# Mutating an antibody Fv against the PB1 domain of a Dictyostelium NADPH oxidase activator

The Fv covers a surface of the *Dictyostelium discoideum* NADPH oxidase activator PB1 domain where a short helix lies beside acidic strands and loops, with hydrophobic side chains between them. None of these binders has been made or assayed, so all structures and binding effects are computed predictions.

Target: KITLKVFYKDRRLIQIPVPCNLSTFIQKIELKFEITISDKFSLSFQLDGEENEINSQVQLDKMICMEINEINVKDI

Starting Fv: VH: QVHLQQSGAELMKPGASVKISCKATGYTFRRYLIEWVKQRPGHGLEWLGEIAMGGDFIHYNEKFKGKATFTTDTSSNTAYMQLSSLTSEDSAVYYCSRSPLTRGMDYWGQGTSVTVSS VL: DIVMTQATPSIPVTPGESVSISCRSNKSAVSPNGIRRLYWFLQRPGQSPRLLIFRLSSRASGVPDRFSGSGSGTAFTLRISRVEAADVGIYFCLQHFNDLYTFGAGTKLELK

Here is the predicted structure of the unmutated complex.
Amino acid sequence: KITLKVFYKDRRLIQIPVPCNLSTFIQKIELKFEITISDKFSLSFQLDGEENEINSQVQLDKMICMEINEINVKDI
Amino acid sequence: QVHLQQSGAELMKPGASVKISCKATGYTFRRYLIEWVKQRPGHGLEWLGEIAMGGDFIHYNEKFKGKATFTTDTSSNTAYMQLSSLTSEDSAVYYCSRSPLTRGMDYWGQGTSVTVSS
Amino acid sequence: DIVMTQATPSIPVTPGESVSISCRSNKSAVSPNGIRRLYWFLQRPGQSPRLLIFRLSSRASGVPDRFSGSGSGTAFTLRISRVEAADVGIYFCLQHFNDLYTFGAGTKLELK
């Protein structure tokens, strides 16, 4: 289990299992912020000043592998 | 300073396997992947896939799944690529490169030439 | 399949000239957050590729400002101002889309 700092208008904490499938990751964000994630939302993290999106299982696995623990959620 | 040192040239027979090494020095963060790239004259550059230096994340280009196998040895900070069931189509220069995700392949090894005799 | 096309295989230049190298994708490579994952590399004779441009237009460390990248949609351009003899070699574009890196076939820049 790992703890993520997720920002959507404010910062909140979620815990995710390791490994974590993309649907579980999205569901935990949806529950924490009481939103429905769709193509109207962008999930991403920052690495070395660059924004890296999370929209596939590969990208989520990379985030976890790289021990990134801060996530941004943005309205599109 | 970042440096990727690859193993030397290989002359191989069809049907054999070969293992290429890529030793990384000069960086301490787990936030980089090792990318593997194949270069043949007339076929340009082809991405084979990527591996985290802990071996806990591997992503293959589907075209090369089963041909290439990636491993690492964290004690020596070395990534490996094994090519199996070699044919003349595997004759190429193979590069390792590090990748900070969206910035792509910022440092490259010197390349390892693999020649498969017919 | 994603295809990156560099339609011009070779461009002869004289030192001091400016040159543009083109790259086209058959798929629009804009991520949902607007980021373009388009890269340019130079491979000088006998050397490994060197990253010049990442994220469409950002210069990699140590790359002079006479190199610039641009583009929109599926069409991309690397511009080199005041070409030098050291700029000869093969220029590759690279796109990262749907978790796949795809290279163009390359454009050779050569002294005429």

Numbering is sequential along each chain. Each mutant is compared with the parent sequence, meaning the best design so far.

## 1. Heavy-chain Arg30 to Asn and Leu101 to Val

In CDR-H1, Arg30 forms a salt bridge with target Glu67, while Leu101 in CDR-H3 rests against target Phe45, Leu47 and Lys62. Predicted affinity falls, and the pair is dropped. The mutant cannot be placed reliably on the target. Losing a charge or shortening a hydrophobic side chain could each be responsible.

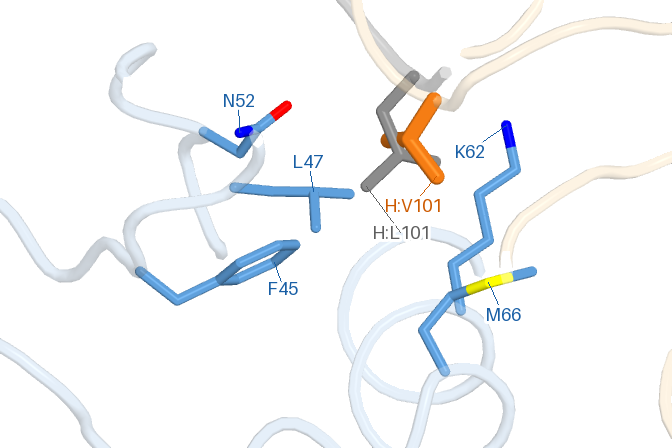
Heavy-chain Leu101 to Val near target Phe45, Leu47 and Lys62, with the old side chain gray, the new one orange and target residues blue. These views use one predicted model apiece and draw its polar contacts as dashes; only those that persist from model to model count as bonds in the text.

## 2. Heavy-chain Pro100 to Asn

Pro100 in CDR-H3 has no lasting contact with the target. Predicted affinity is much higher with Asn, and this becomes the parent sequence. Asn100 hydrogen-bonds to target Asp48, and light-chain Arg55 gains hydrogen bonds to target Asn52 and the Glu51 backbone. Unlike proline, Asn can donate hydrogen bonds, and it may also let the loop settle better.

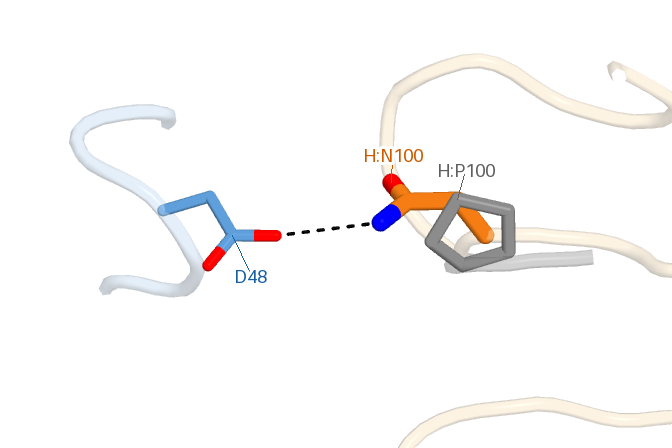
Heavy-chain Pro100 to Asn beside target Asp48.

## 3. Heavy-chain Arg31 to Leu and Tyr32 to Arg

Arg31 lies against target Leu47 and hydrogen-bonds to the Met66 backbone, while Tyr32 just grazes Met66. The calculation strongly disfavors this pair, so it is discarded. Leu31 only brushes the target, and Arg32 finds no stable partner. Heavy-chain Leu33 and Leu101 lose target Met66, and Asn100 loses target Asp48. This suggests a shifted pose, which either mutation could cause.

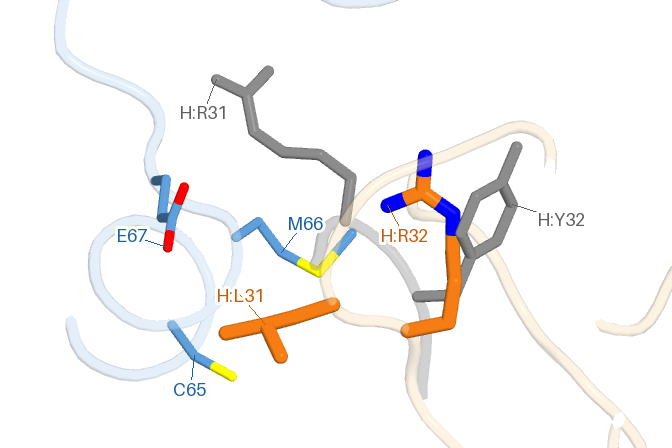
Heavy-chain Arg31 to Leu and Tyr32 to Arg near target Cys65, Met66 and Glu67, with the old binder overlaid on the new pose.

## 4. Light-chain Arg55 to Gln

From CDR-L2, Arg55 makes a salt bridge with target Glu50 and hydrogen bonds to Asn52 and the Glu51 backbone. Gln is predicted to impair binding, so Arg stays. Gln55 hardly reaches target Glu50, and is probably too short and too poor in donors to replace the charged guanidinium group.

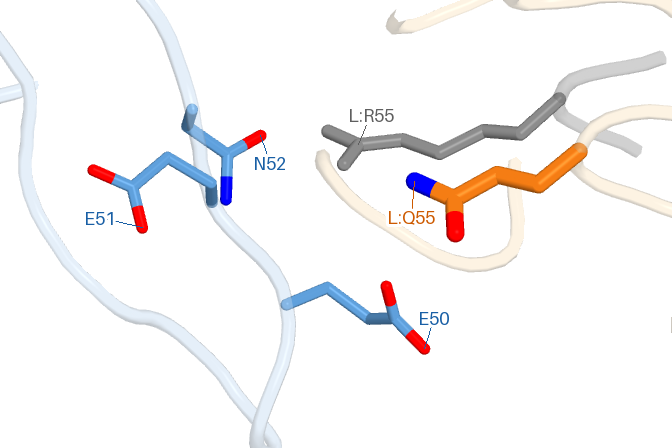
Light-chain Arg55 to Gln beside target Glu50, Glu51 and Asn52.

## 5. Light-chain Asp99 to Gly

Asp99 in CDR-L3 hydrogen-bonds to target Ser56 and leans on Val58. Predicted affinity is lower with Gly, and the parent sequence stands. Gly99 makes only glancing contacts, and heavy-chain Phe57 also loses target Val58. Light-chain Arg36 replaces Arg55 as the salt-bridge partner of target Glu50. The Asp side chain likely steadies the Fv at the start of the helix.

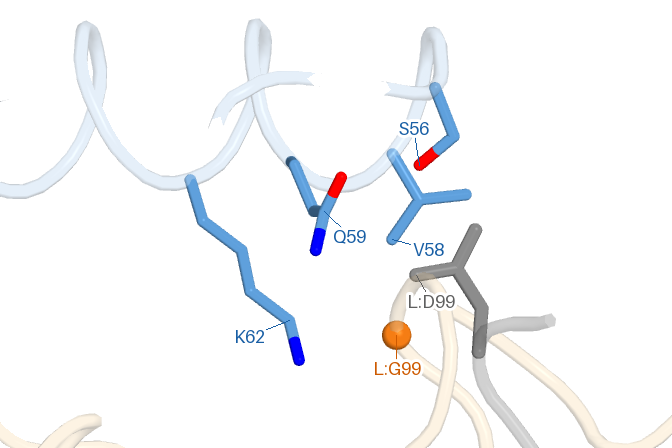
Light-chain Asp99 to Gly near target Ser56, Val58, Gln59 and Lys62.

## 6. Heavy-chain Asn100 to Phe

Asn100 supplies a hydrogen bond to target Asp48. With Phe, predicted affinity falls sharply, and Asn is retained. The ring meets target Leu47, and heavy-chain Thr102 and Arg103 gain polar contacts with target Glu50. However, the Asp48 bond and the two hydrogen bonds from light-chain Arg55 disappear. Pro lacks these same bonds, suggesting that this position needs a compact donor.

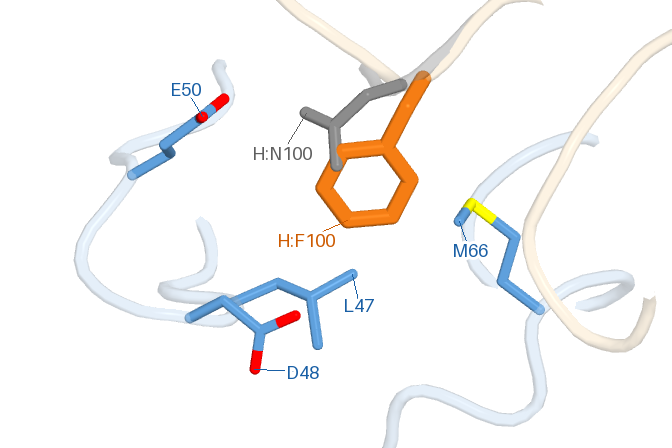
Heavy-chain Asn100 to Phe near target Leu47, Asp48, Glu50 and Met66.

## 7. Heavy-chain Phe57 to Thr

Phe57 in CDR-H2 covers Val58, Asp61, Lys62 and Cys65 on the target helix. Thr is predicted to impair binding severely and is rejected. It loses Val58 and only skims the other three. A small branched side chain apparently cannot span successive helical turns as the ring does.

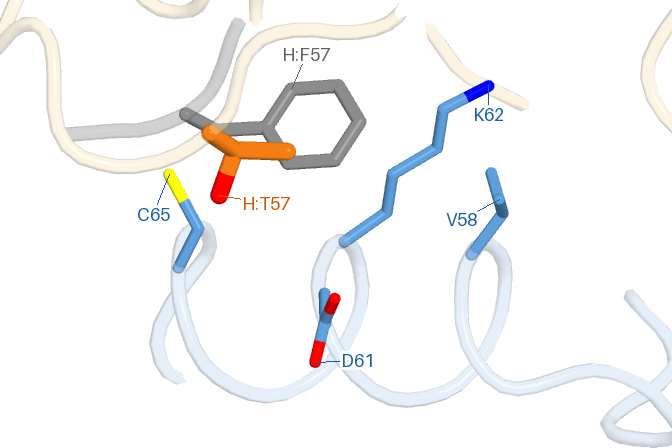
Heavy-chain Phe57 to Thr against target Val58, Asp61, Lys62 and Cys65.

## 8. Light-chain Ile35 to Glu

Ile35 in CDR-L1 sits against target Glu51 and Glu53. Predicted affinity is about the same, so the parent sequence keeps Ile. Glu35 hydrogen-bonds to the target Glu53 backbone but also approaches that residue's negative charge, and the two effects may cancel. Elsewhere, heavy-chain Arg103 gains a salt bridge to target Asp48, while light-chain Arg55 loses its bridge to target Glu50.

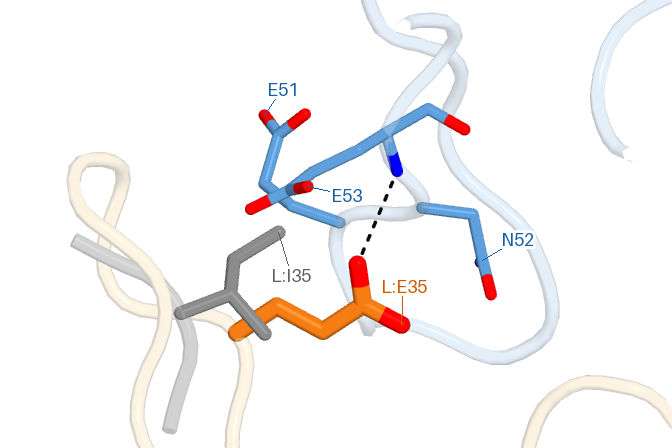
Light-chain Ile35 to Glu beside target Glu51, Asn52 and Glu53.

## 9. Light-chain Ser31 to Leu

Ser31 in CDR-L1 hydrogen-bonds to target Glu53. Leu is disfavored by the calculation and is not kept. It still touches Glu53, but nonpolar contact seems a poor exchange for a hydroxyl that bonds to the carboxylate.

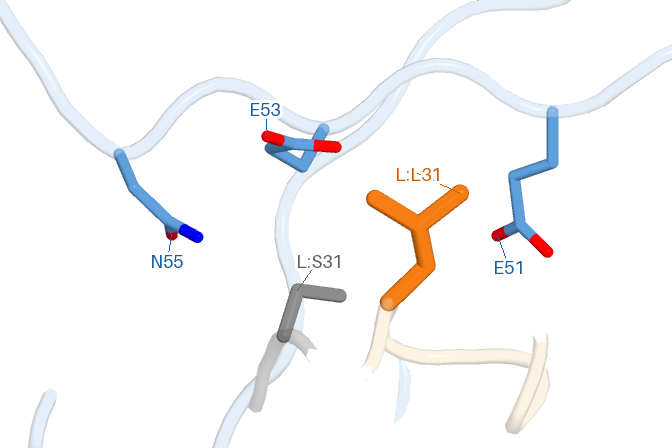
Light-chain Ser31 to Leu near target Glu51, Glu53 and Asn55.

## 10. Light-chain Asn33 to Leu

Asn33, also in CDR-L1, lightly brushes target Ser42, Glu51 and Glu53. Predicted affinity rises, and Leu joins the parent sequence. Leu33 nestles against target Ser42, Glu53 and Lys74, and its backbone hydrogen-bonds to Glu53. Heavy-chain Arg103 also gains a salt bridge to target Asp48. Glu and Lys have nonpolar stems, which Leu can probably cover without giving up any established hydrogen bond.

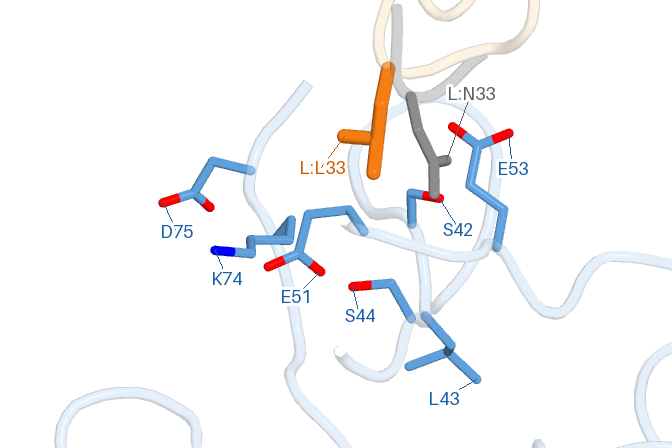
Light-chain Asn33 to Leu among target residues including Ser42, Glu53 and Lys74.

## 11. Heavy-chain Gly54 to Leu and Thr102 to Ser

Gly54 in CDR-H2 makes no consistent target contact. Thr102 in CDR-H3 touches target Glu50 and hydrogen-bonds to Asn52 and the Leu47 backbone. Together the mutations are predicted to improve binding, and both are carried forward. Ser102 keeps the same contacts, and Leu54 only grazes target Cys65. Heavy-chain Arg30 gains contacts with target Met66 and the Cys65 backbone, and Leu101 with target Lys62. A closer fit to the helix is plausible, but neither mutation can be credited alone.

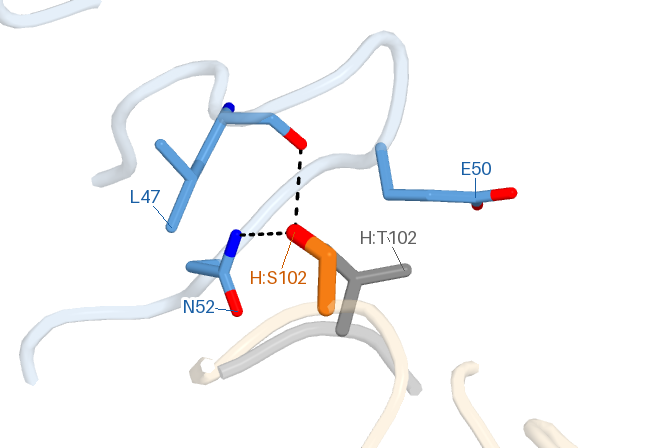
Heavy-chain Thr102 to Ser beside target Leu47, Glu50 and Asn52.

## 12. Heavy-chain Arg31 to Gln

Arg31 now contacts target Leu47 and Ile68 and hydrogen-bonds to the Met66 backbone. Predicted affinity is essentially unchanged, and Arg remains. Gln31 keeps only the Leu47 contact, so the charge and the hydrogen bond appear dispensable.

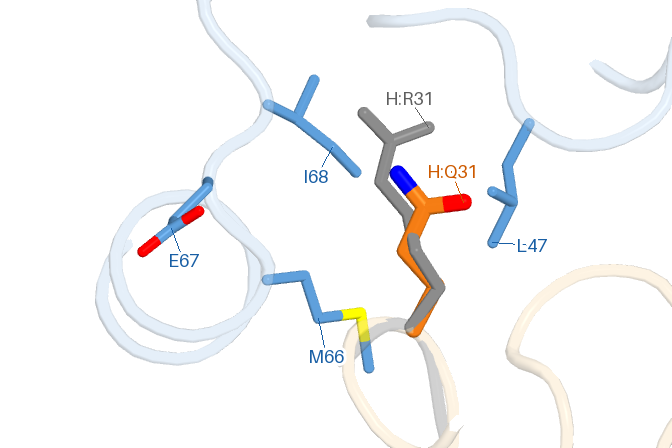
Heavy-chain Arg31 to Gln near target Leu47, Met66, Glu67 and Ile68.

## 13. Heavy-chain Ser102 to Thr and light-chain Leu33 to Asn

Both mutations restore starting residues. Ser102 contacts target Leu47, Glu50 and Asn52, while Leu33 covers target Ser42, Glu53 and Lys74. Predicted affinity is far lower, and neither reversion is kept. Thr102 lacks the Asn52 hydrogen bond, and Asn33 makes only faint contacts. Losing Leu33 probably contributes, given mutant 10, though Thr102 may add to the cost.

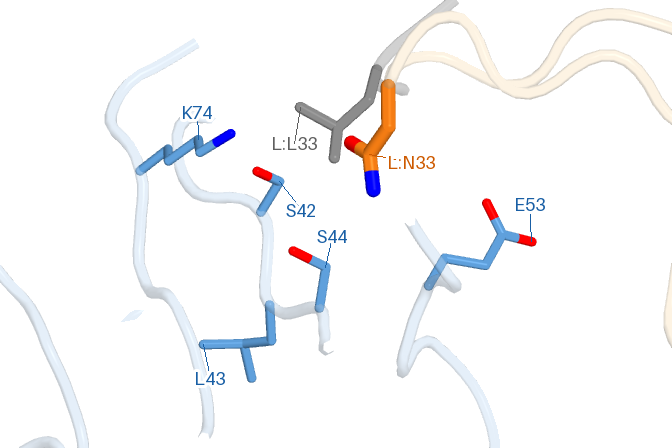
Light-chain Leu33 to Asn near target Ser42, Glu53 and Lys74.

## 14. Heavy-chain Ser102 to Gly

Ser102 hydrogen-bonds to target Asn52 and the Leu47 backbone, and touches Glu50. The calculation has no clear preference, so Ser stays. Gly102 bonds to target Asn52 through its backbone and loses the other contacts, which suggests that the hydroxyl is not essential.

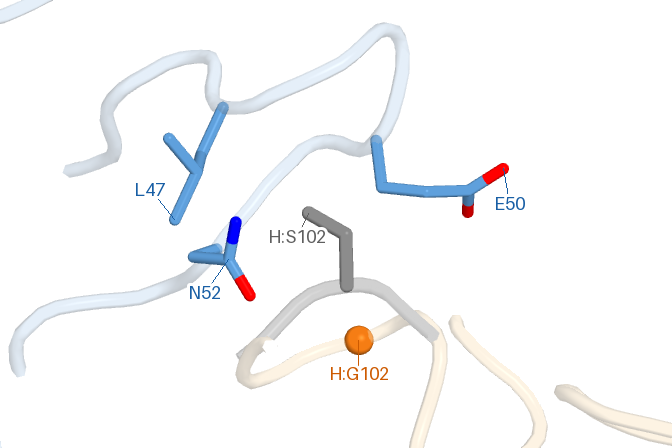
Heavy-chain Ser102 to Gly beside target Leu47, Glu50 and Asn52.

## 15. Heavy-chain Phe57 to Glu and light-chain Asp99 to Ser

Phe57 spans the target helix from Val58 to Cys65, and Asp99 contacts target Ser56 and Val58. Predicted affinity falls steeply, and the mutant is set aside. No trustworthy binding pose emerges. Replacing the ring with a negative charge near target Asp61 is a plausible cause, but mutant 5 suggests that losing Asp99 could matter too.

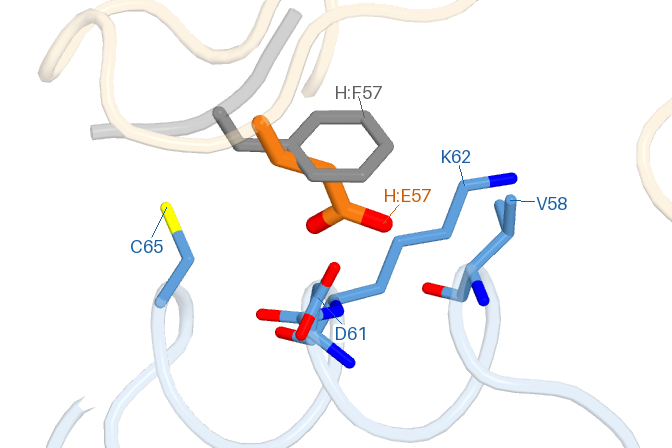
Heavy-chain Phe57 to Glu near target Val58, Asp61, Lys62 and Cys65, with the mutant overlaid on the earlier design's pose.

## 16. Light-chain Arg55 to His

Arg55 engages target Glu50, Asn52 and the Glu51 backbone. His is predicted to impair binding, so Arg is kept. His55 touches and hydrogen-bonds to target Glu50, but the salt bridge and the other two bonds are gone. Like Gln, it seems unable to reach all three partners.

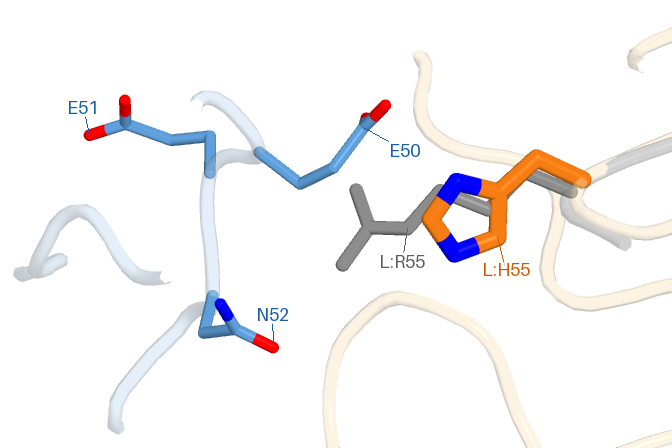
Light-chain Arg55 to His beside target Glu50, Glu51 and Asn52.

## What this target wants from a binder

The best design is mutant 11, carrying heavy-chain Gly54 to Leu, Pro100 to Asn and Thr102 to Ser, plus light-chain Asn33 to Leu. Its modelled interface is confident, and its predicted affinity is much higher than that of the starting Fv.

Final Fv: VH: QVHLQQSGAELMKPGASVKISCKATGYTFRRYLIEWVKQRPGHGLEWLGEIAMLGDFIHYNEKFKGKATFTTDTSSNTAYMQLSSLTSEDSAVYYCSRSNLSRGMDYWGQGTSVTVSS VL: DIVMTQATPSIPVTPGESVSISCRSNKSAVSPLGIRRLYWFLQRPGQSPRLLIFRLSSRASGVPDRFSGSGSGTAFTLRISRVEAADVGIYFCLQHFNDLYTFGAGTKLELK

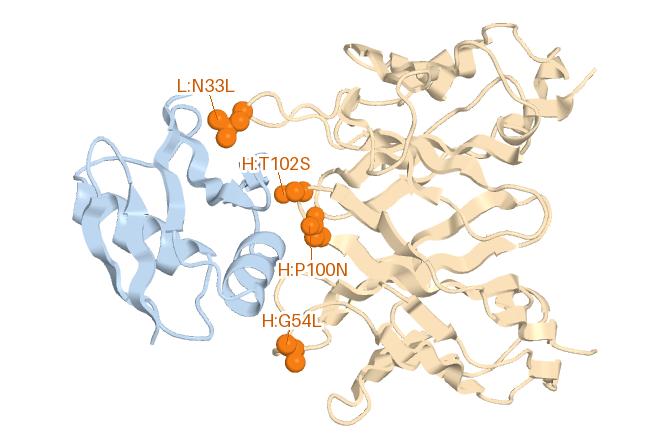
The final complex, with the target pale blue, the binder pale orange and side chains that differ from the start as orange spheres.

Along the target helix, the predictions favor a broad hydrophobic side chain such as heavy-chain Phe57, with light-chain Asp99 bonding to target Ser56 nearby. Heavy-chain Leu101 covers target Phe45, Leu47, Lys62 and Met66, and heavy-chain Arg30 pairs with target Glu67, though these two were only mutated together. Heavy-chain Glu50, never varied, pairs with target Lys62.

On the acidic stretch, they favor well-placed donors: heavy-chain Asn100 for target Asp48, light-chain Arg55 for target Glu50 through Asn52, and light-chain Ser31 for target Glu53. Leu suits light-chain position 33, where it adds packing against target Ser42, Glu53 and Lys74.

Heavy-chain position 31 tolerates Gln, heavy-chain 102 tolerates Gly, and light-chain 35 tolerates Glu. The predictions argue against shrinking heavy-chain Phe57, stripping the side chain from light-chain Asp99, shortening light-chain Arg55, or putting hydrophobic residues where a side chain already hydrogen-bonds to a target carboxylate.